The target was a PAS domain-containing protein.

Target sequence: MIDLKECAKSLEDAPNCLEFLQAWMRWRGEKLIASASSVRPEELGTTLDELAVLEYQPPGAVNFRLAGATQVHMMNRPLRGENLMDLTAPSDYEGRLSIARNTTSYPCGLLATWTASQASELMSPMCTLLLPVLPPVSEGPVRLYVAVDRLADLPKRNYEPLKTYPTPGERIYVDLGHGAPSDEDDFQQPPRQIAC

Starting minibinder sequence: MEKKVIEVEKEDGFDDKSDLLLALLIELLGMVKIGNNDPSASFEFESEDEDEGILSLKVNTKDKNGIKKVKIKIEEKDGIYIVEEELIKD

Computed backbone of the complex, before any changes:
């Protein structure tokens, strides 16, 4: 795991994720995590295209509430109301459910890398930051705000829409001040990038 | 567009005004980028306030054709969000 300082330092080349982290920290103020009532979406600027908002519905659903244009384009589907687990390869199921469970229950953040590719095209490394947000009512599901950065330009080609989200490469939990899991506690080995 | 008013029921998946604002800003940016065929389009917030449960926001949308000012108001009433969008001409 890493703390918020280390997370911010790791995001030096990921401006959407860094802007999102900084906004989220302003929204939470002195609290452990931000609440939906304190979220100011206008502070995200161009990060909005690269944003998604999900909810973990235990034991096994991770539902999209909202998705920015980049996510919609990549999957060629609206996403809103869909379950991320239906867009997940079976080999990634346990890992994604574990992330949703841990990020909502500690609570903690997640920093991940992955590669966007289609067929034999040049791969583009991606960075994803996931942070929890409390629902506006005390009994609602915890929300997961997700920002994405492209760490290099994608090839200038048309993509086939993805059927499933790619397998994450490296993943590390972000300690928000209440602890976070270690690989020994929760994580399997990181999935192999080509397993999808 | 002078003024546009729509009603959004809370049961449509928008539990709070910030959630709805996020959806509206995402859609506005997409309309500017796609509708104007300008992937570099962006927006910049000019001002914001909230008074008596009414969220008011002024947004500058910038694209290849210039800058447009849009006022967005969101009011919650009887389980319904009332959204007003108005193009501000200067």
């Amino acid at each position: 795991m890493i703390d918020l300082k280390e997370c911010a330092k790791s995001l030096e080349d990921a401006p959407n994720c860094l802007e999102f982290l900084q906004a989220w920290m302003r929204w939470r103020g002195e609290k452990l995590i931000a609440s939906a009532s304190s979220v100011r979406p206008e502070e995200l600027g161009t990060t909005l295209d690269e944003l998604a908002v999900l909810e973990y519905q235990p034991p096994g659903a991770v539902n999209f509430r909202l998705a920015g244009a980049t996510q919609v384009h990549m999957m060629n589907r609206p996403l809103r109301g869909e379950n991320l687990m239906d867009l997940t390869a079976p080999s990634d199921y346990e890992g994604r459910l574990s992330i949703a469970r841990n990020t909502t229950s500690y609570p903690c953040g997640l920093l991940a890398t992955w590669t966007a590719s289609q067929a034999s095209e040049l791969m583009s490394p991606m960075c994803t930051l996931l942070l929890p947000v409390l629902p506006p009512v005390s009994e609602g599901p915890v929300r997961l705000y997700v920002a994405v950065d492209r760490l290099a330009d994608l090839p200038k080609r048309n993509y086939e829409p993805l059927k499933t989200y790619p397998t994450p490469g490296e993943r590390i939990y972000v300690d928000l001040g209440h602890g976070a899991p270690s690989d020994e506690d929760d994580f399997q080995q990181p999935p192999r990038q080509i397993a999808c | 567009m002078e003024k546009k008013v729509i009603e959004v029921e809370k049961e449509d998946g928008f539990d709070d005004k910030s959630d709805l604002l996020l959806a509206l800003l995402i859609e506005l940016l997409g309309m500017v980028k796609i509708g104007n065929n300008d992937p570099s389009a962006s927006f910049e917030f000019e001002s914001e306030d909230e008074d008596e449960g009414i969220l008011s926001l002024k947004v500058n949308t910038k694209d290849k054709n210039g800058i447009k000012k849009v006022k967005i108001k969101i009011e919650e009433k009887d389980g319904i969000y009332i959204v007003e969008e108005e193009l501000i001409k200067d």

Every structure and every change in binding described here was predicted by computation, and none was measured.

The first mutant was Phe14Asp + Ala23Val. In the starting binder, the loop residue Phe14 lay against target Arg80, and Ala23, on the helix, touched target Leu66. The way I read the prediction, the pair was a loss for binding, so the start remained the working design. The mutant could not be placed reliably on the target. Trading an aromatic ring for a carboxylate may have removed useful packing, though the β-branched valine could also have been at fault.

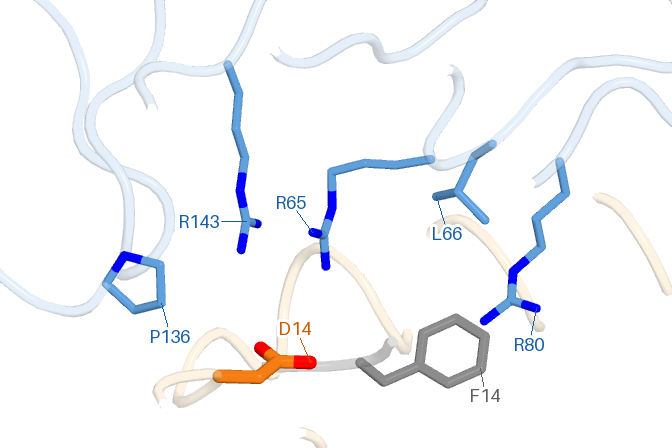
Phe14Asp near target Arg65, Leu66 and Arg80, with the mutant laid onto the earlier pose, the old side chain gray, the new one orange and target residues blue. In every panel, a dashed line is a polar contact in that particular model; the text counts only contacts that most of the models share.

Asp16Met + Ser18Trp changed a loop residue that grazed target Ala36 and Pro136 and a helix residue that grazed target Ala36, Val39 and Pro41. This variant showed reduced predicted binding and was dropped. No dependable complex emerged. I suspected that tryptophan was too bulky for the serine's place, but its effect could not be separated from the loss of the aspartate.

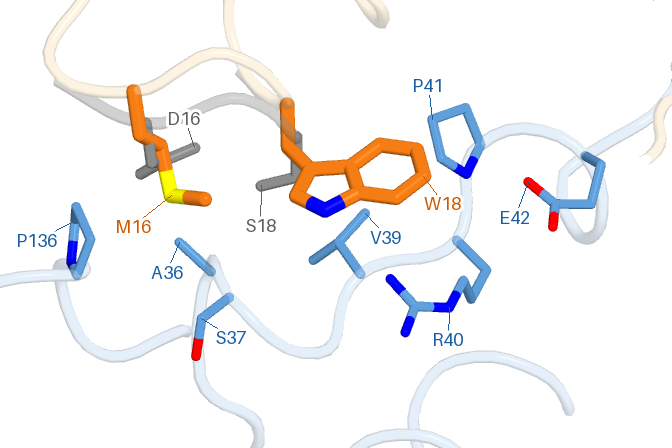
Asp16Met + Ser18Trp beside target Ala36, Val39, Pro41 and Pro136.

Lys33Arg altered a helix residue that rested against target Asp49 and formed a salt bridge with it. The predicted effect was that binding got neither stronger nor weaker, and the lysine stayed. Arginine kept the salt bridge without the packing, which suggested that either positive side chain could serve there.

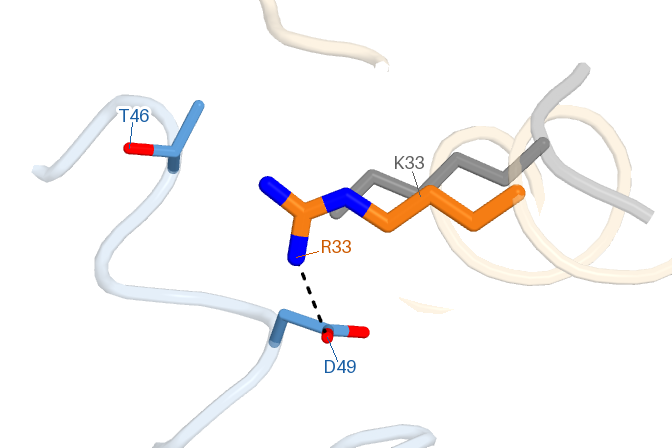
Lys33Arg with target Thr46 and Asp49.

In Ala23Phe + Met31Glu, both on the helix, the old alanine touched target Leu66, while the methionine had no lasting contact with the target. Relative to the working design, the pair was predicted to be beneficial for binding, and it became the new working design. Phe23 still met target Leu66, and Glu31 stayed out of the interface. A larger hydrophobic side chain plausibly covered the leucine better, but neither mutation was tested alone.

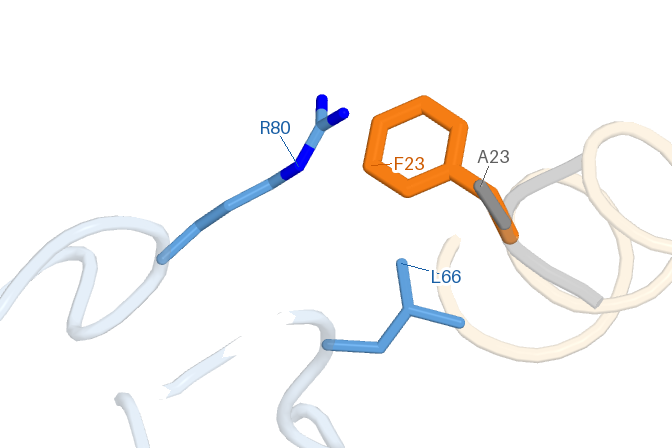
Ala23Phe with target Leu66 and Arg80.

Asp19Gln removed the charge from a helix residue that formed a salt bridge with target Arg65. As I saw it, this was a non-event for predicted binding, and it was not kept. Gln19 hydrogen-bonded to target Tyr145, and binder Asn37 gained a hydrogen bond and packing with target Arg157. These new interactions may have made up for the missing bridge.

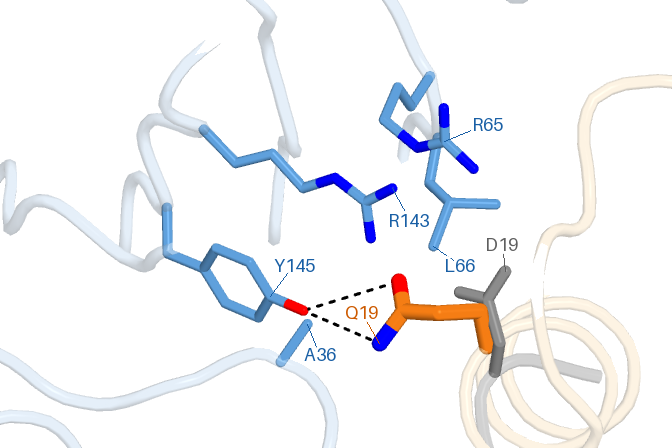
Asp19Gln among target Arg65, Arg143 and Tyr145.

Ile26Met replaced a helix residue that sat against target Leu48 and Gly68. The variant showed essentially unchanged binding in the prediction, so the isoleucine remained. Methionine held those contacts and also reached target Leu51, Leu66 and Ala67. Perhaps the cost of ordering a more flexible side chain cancelled the benefit of its reach.

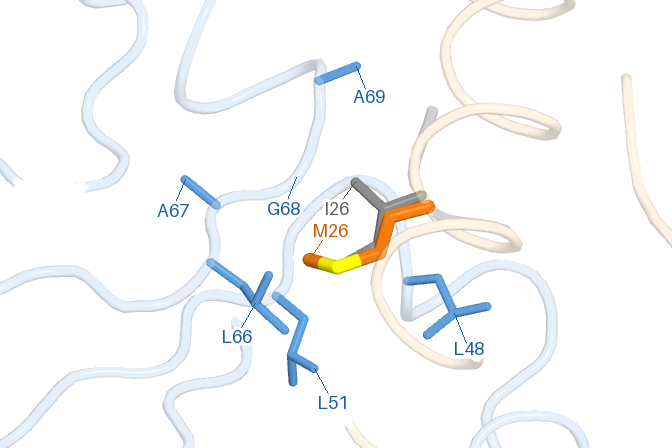
Ile26Met with target Leu48, Leu51, Leu66, Ala67 and Gly68.

Leu25Phe + Leu29Pro changed two helix leucines, the first lying against target Pro41 and Leu48, the second against target Asp49. The expected effect was weaker binding, and the working design stood. The modelling gave no trustworthy placement. Proline was my main suspect, since it lacks the amide hydrogen needed within a helix, although the phenylalanine may also have crowded the interface.

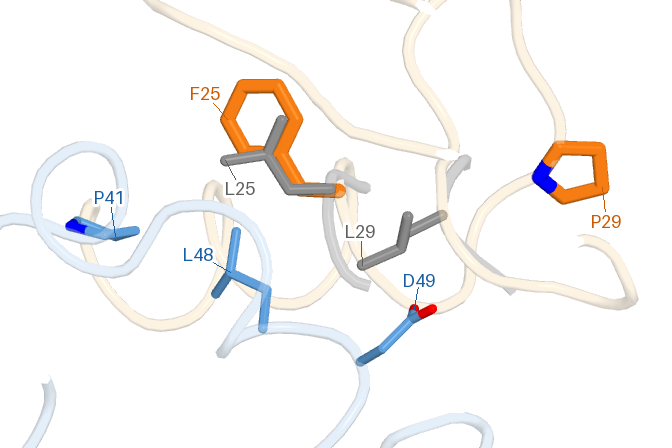
Leu25Phe + Leu29Pro opposite target Pro41, Leu48 and Asp49.

Leu25Glu changed only the leucine that covered target Pro41 and Leu48. Against the working design, it was predicted to be severely detrimental to binding and was discarded. There was no convincing bound arrangement to inspect. The likely trouble was a carboxylate pressed onto a nonpolar patch, with the acidic target Glu42 nearby.

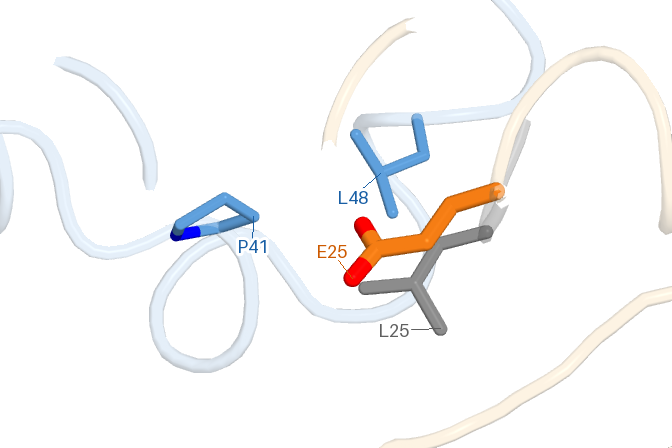
Leu25Glu with target Pro41 and Leu48.

Leu21Lys + Leu25Ala involved the same patch, where the helix residue Leu21 touched target Pro41 and Leu25 touched target Pro41 and Leu48. To my eye, the computed result was a non-event for binding, and both leucines stayed. The new side chains only brushed their former partners. Meanwhile, binder Asp16 took over from Asp15 at target Pro136 and Arg143, binder Phe14 reached target Leu66, and binder Ile34 lost target His73. The rearranged loop may have compensated for the thinner packing, and position 25 apparently tolerated a small nonpolar residue much better than an acid.

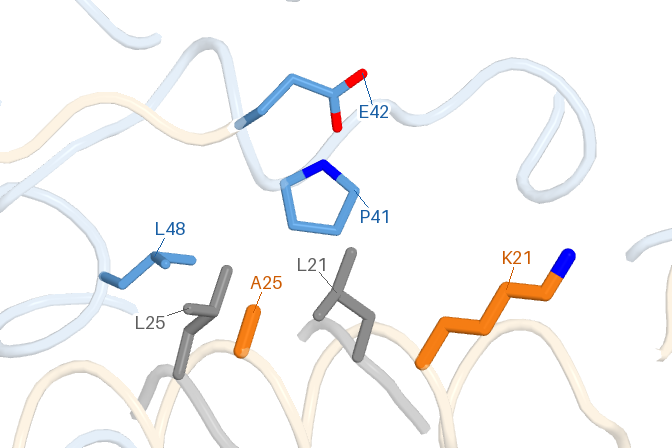
Leu21Lys + Leu25Ala beside target Pro41, Glu42 and Leu48.

Asp19Arg + Phe45Leu altered the helix aspartate paired with target Arg65 and a second-strand residue lying against target Glu42 and Gly45. The variant showed sharply reduced predicted binding and was set aside. Its position on the target was uncertain. Since glutamine had been tolerated at position 19, I inferred that losing the acid mattered less than bringing a long, positive side chain near target Arg65 and Arg143. Phe45Leu could have contributed as well.

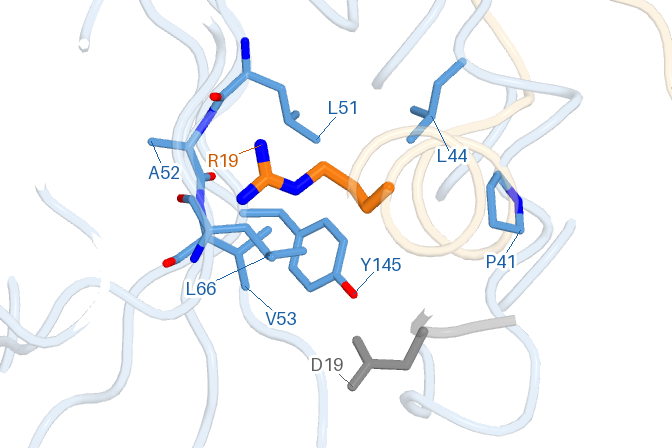
Asp19Arg, with the mutant laid onto the earlier pose, near target Leu51, Val53, Leu66 and Tyr145.

Glu85Tyr lay on the binder's fifth strand, where the glutamate made no persistent contact with the target. The predicted effect was that binding got much stronger, and this mutant became the working design. The tyrosine did not engage the target either. Elsewhere, binder Asp16 gained packing with target Pro136 and a salt bridge to target Arg143, and binder Ser18 hydrogen-bonded to the backbone of target Ala36. Binder Asp15 lost its packing with target Pro136, as did binder Leu29 and Lys33 with target Asp49. An indirect effect on the binder's fold or seating seemed possible, but the contacts did not explain so large a gain.

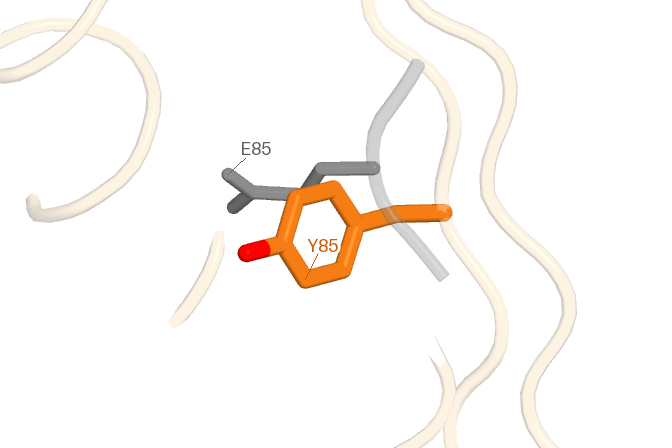
Glu85Tyr, with no target residue close enough to be drawn.

Leu21Phe enlarged the helix residue resting on target Pro41. Compared with the working design, it was expected to be detrimental to binding, and the leucine was retained. The ring contacted target Pro41 and Glu42, but binder Ser18 lost its packing against target Val39. The extra bulk may have nudged that end of the helix out of place.

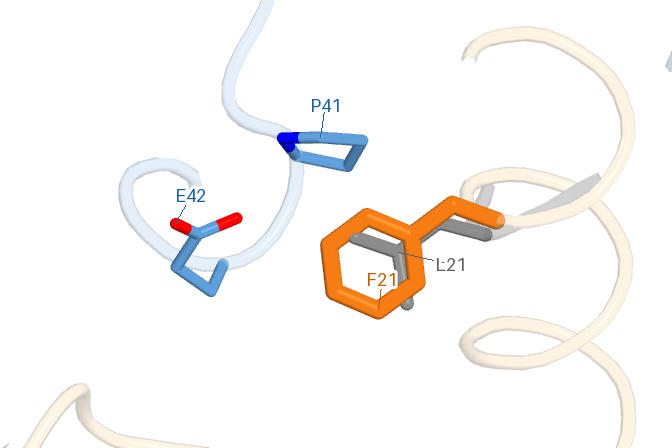
Leu21Phe with target Pro41 and Glu42.

In Leu29Ala + Glu48His, the helix leucine by then only skimmed target Leu48 and Asp49. Binder Glu48, on the second strand, formed a salt bridge with target Arg40 while sitting near the like-charged target Glu42. I read the prediction as a loss for binding, and neither mutation was kept. Ala29 just reached target Asp49, His48 made no stable contact, and binder Ile26 came away from target Leu48. Either the missing salt bridge or the looser helix packing could have been responsible.

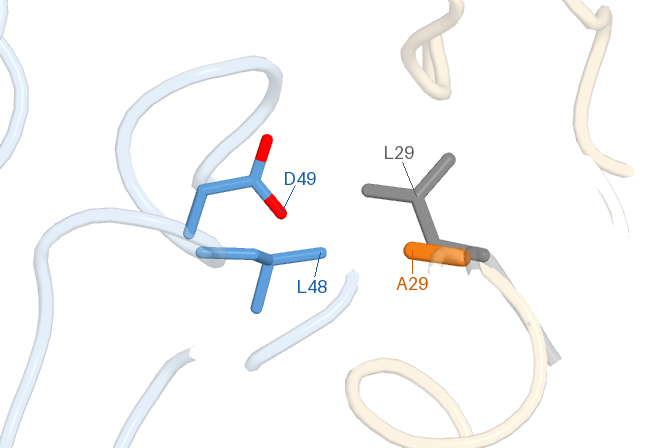
Leu29Ala with target Leu48 and Asp49.

Leu55Ile changed a third-strand residue that leaned on target Glu42. The variant showed greatly reduced binding in the model and was rejected. Ile55 no longer held that contact. Binder Asp12 and Phe14 let go of target Arg80, and the hydrogen bond from binder Ser18 moved from the backbone of target Ala36 to that of Val39. Binder Asp15 and Leu22 gained packing with target Pro136 and Tyr145, respectively. Moving the side-chain branch closer to the backbone seemed to have shifted how the whole binder sat.

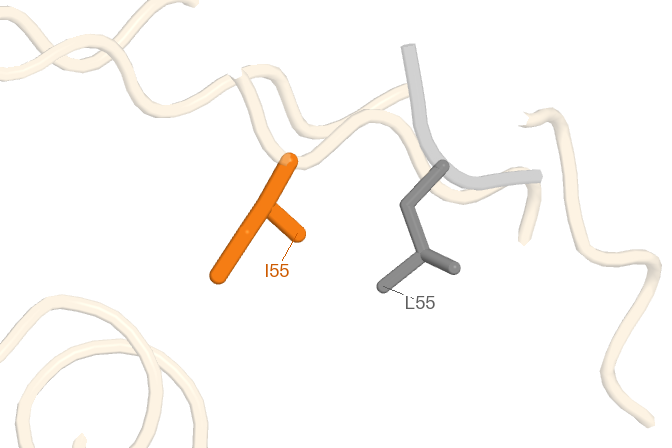
Leu55Ile, with the old binder laid onto the new pose and no target residue near enough to be drawn.

Asp15Glu + Leu29Phe lengthened a loop acid that bridged target Arg65 and Arg143, close to target Glu55, and enlarged the helix leucine at the edge of target Leu48 and Asp49. The computed effect was much weaker binding, so the working design was unchanged. Glu15 stayed near target Glu55, kept the Arg143 bridge and touched Pro136, but lost the bridge to Arg65. Phe29 spread over target Thr46, Leu48 and Asp49, and binder Phe23 and Phe45 reached target Arg80 and Leu48, respectively. However, binder Asp16 lost its bridge to target Arg143, and binder Leu25 and Leu55 left target Glu42. The added packing apparently could not repay these losses, whichever mutation caused them.

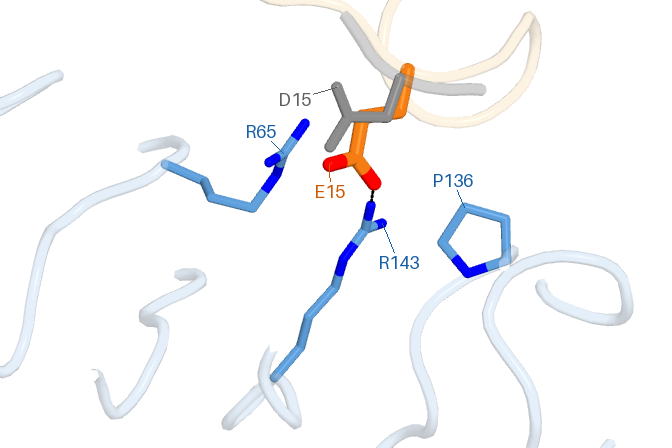
Asp15Glu with target Arg65, Pro136 and Arg143.

Asp12Lys + Gly35Ala changed a loop residue whose backbone hydrogen-bonded to target Arg80 and a helix glycine with no regular target partner. Relative to the working design, the pair was predicted to be neutral for binding and was not carried forward. Lys12 made only glancing contact with target Arg80, and Ala35 remained unengaged, so that hydrogen bond appeared dispensable.

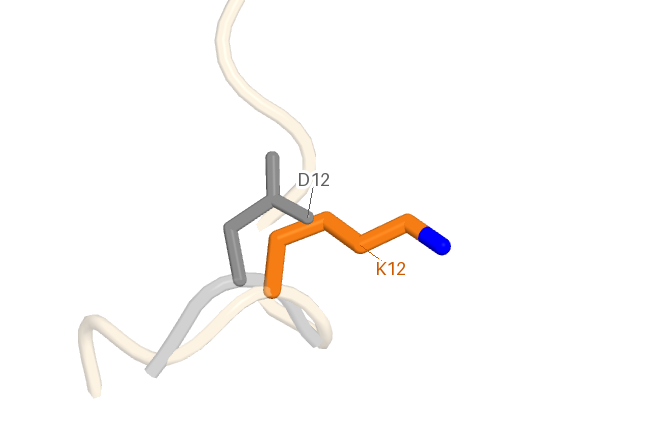
Asp12Lys, with no target residue close enough to be shown.

The best design overall carried Ala23Phe + Met31Glu + Glu85Tyr and was predicted to bind far better than the start, with a confidently modelled interface.

Final sequence: MEKKVIEVEKEDGFDDKSDLLLFLLIELLGEVKIGNNDPSASFEFESEDEDEGILSLKVNTKDKNGIKKVKIKIEEKDGIYIVEYELIKD

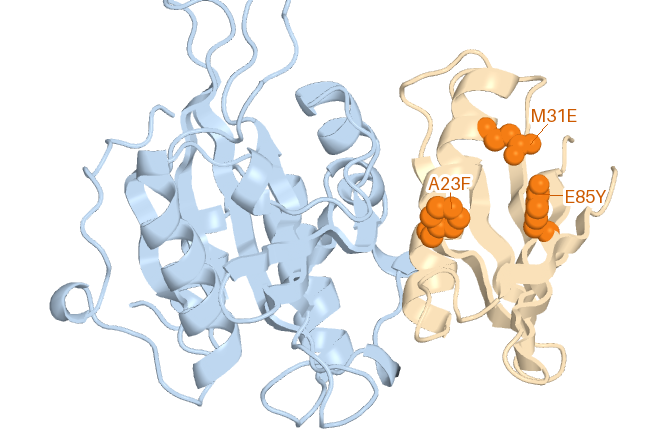
The final complex, with the target pale blue, the binder pale orange and the side chains that differ from the start as orange spheres.

Taken together, the predictions favored a binder helix with a nonpolar face, made of Leu21, Leu22, Phe23, Leu25 and Ile26, over target Pro41, Leu48, Leu51, Leu66 and Gly68. Beside it, they favored short acids at binder positions 15, 16 and 19 facing target Arg65 and Arg143, although glutamine was tolerated at 19. Around this core, binder Phe14 met target Arg80, the small Ser18 met the target backbone, and binder Lys33 and Glu48 paired with target Asp49 and Arg40. Binder Phe45, Leu55 and Leu57 lay against target Glu42, and tyrosine was strongly favored at binder position 85, outside the interface.

The clearest things to avoid in the binder, according to the predictions, were an acid at 25, isoleucine at 55 and phenylalanine at 21. Aspartate at 14, tryptophan at 18, arginine at 19 and proline at 29 also looked unfavorable, but each was seen only alongside another mutation. Extra contacts did not reliably improve predicted binding, especially when they came at the expense of existing ones.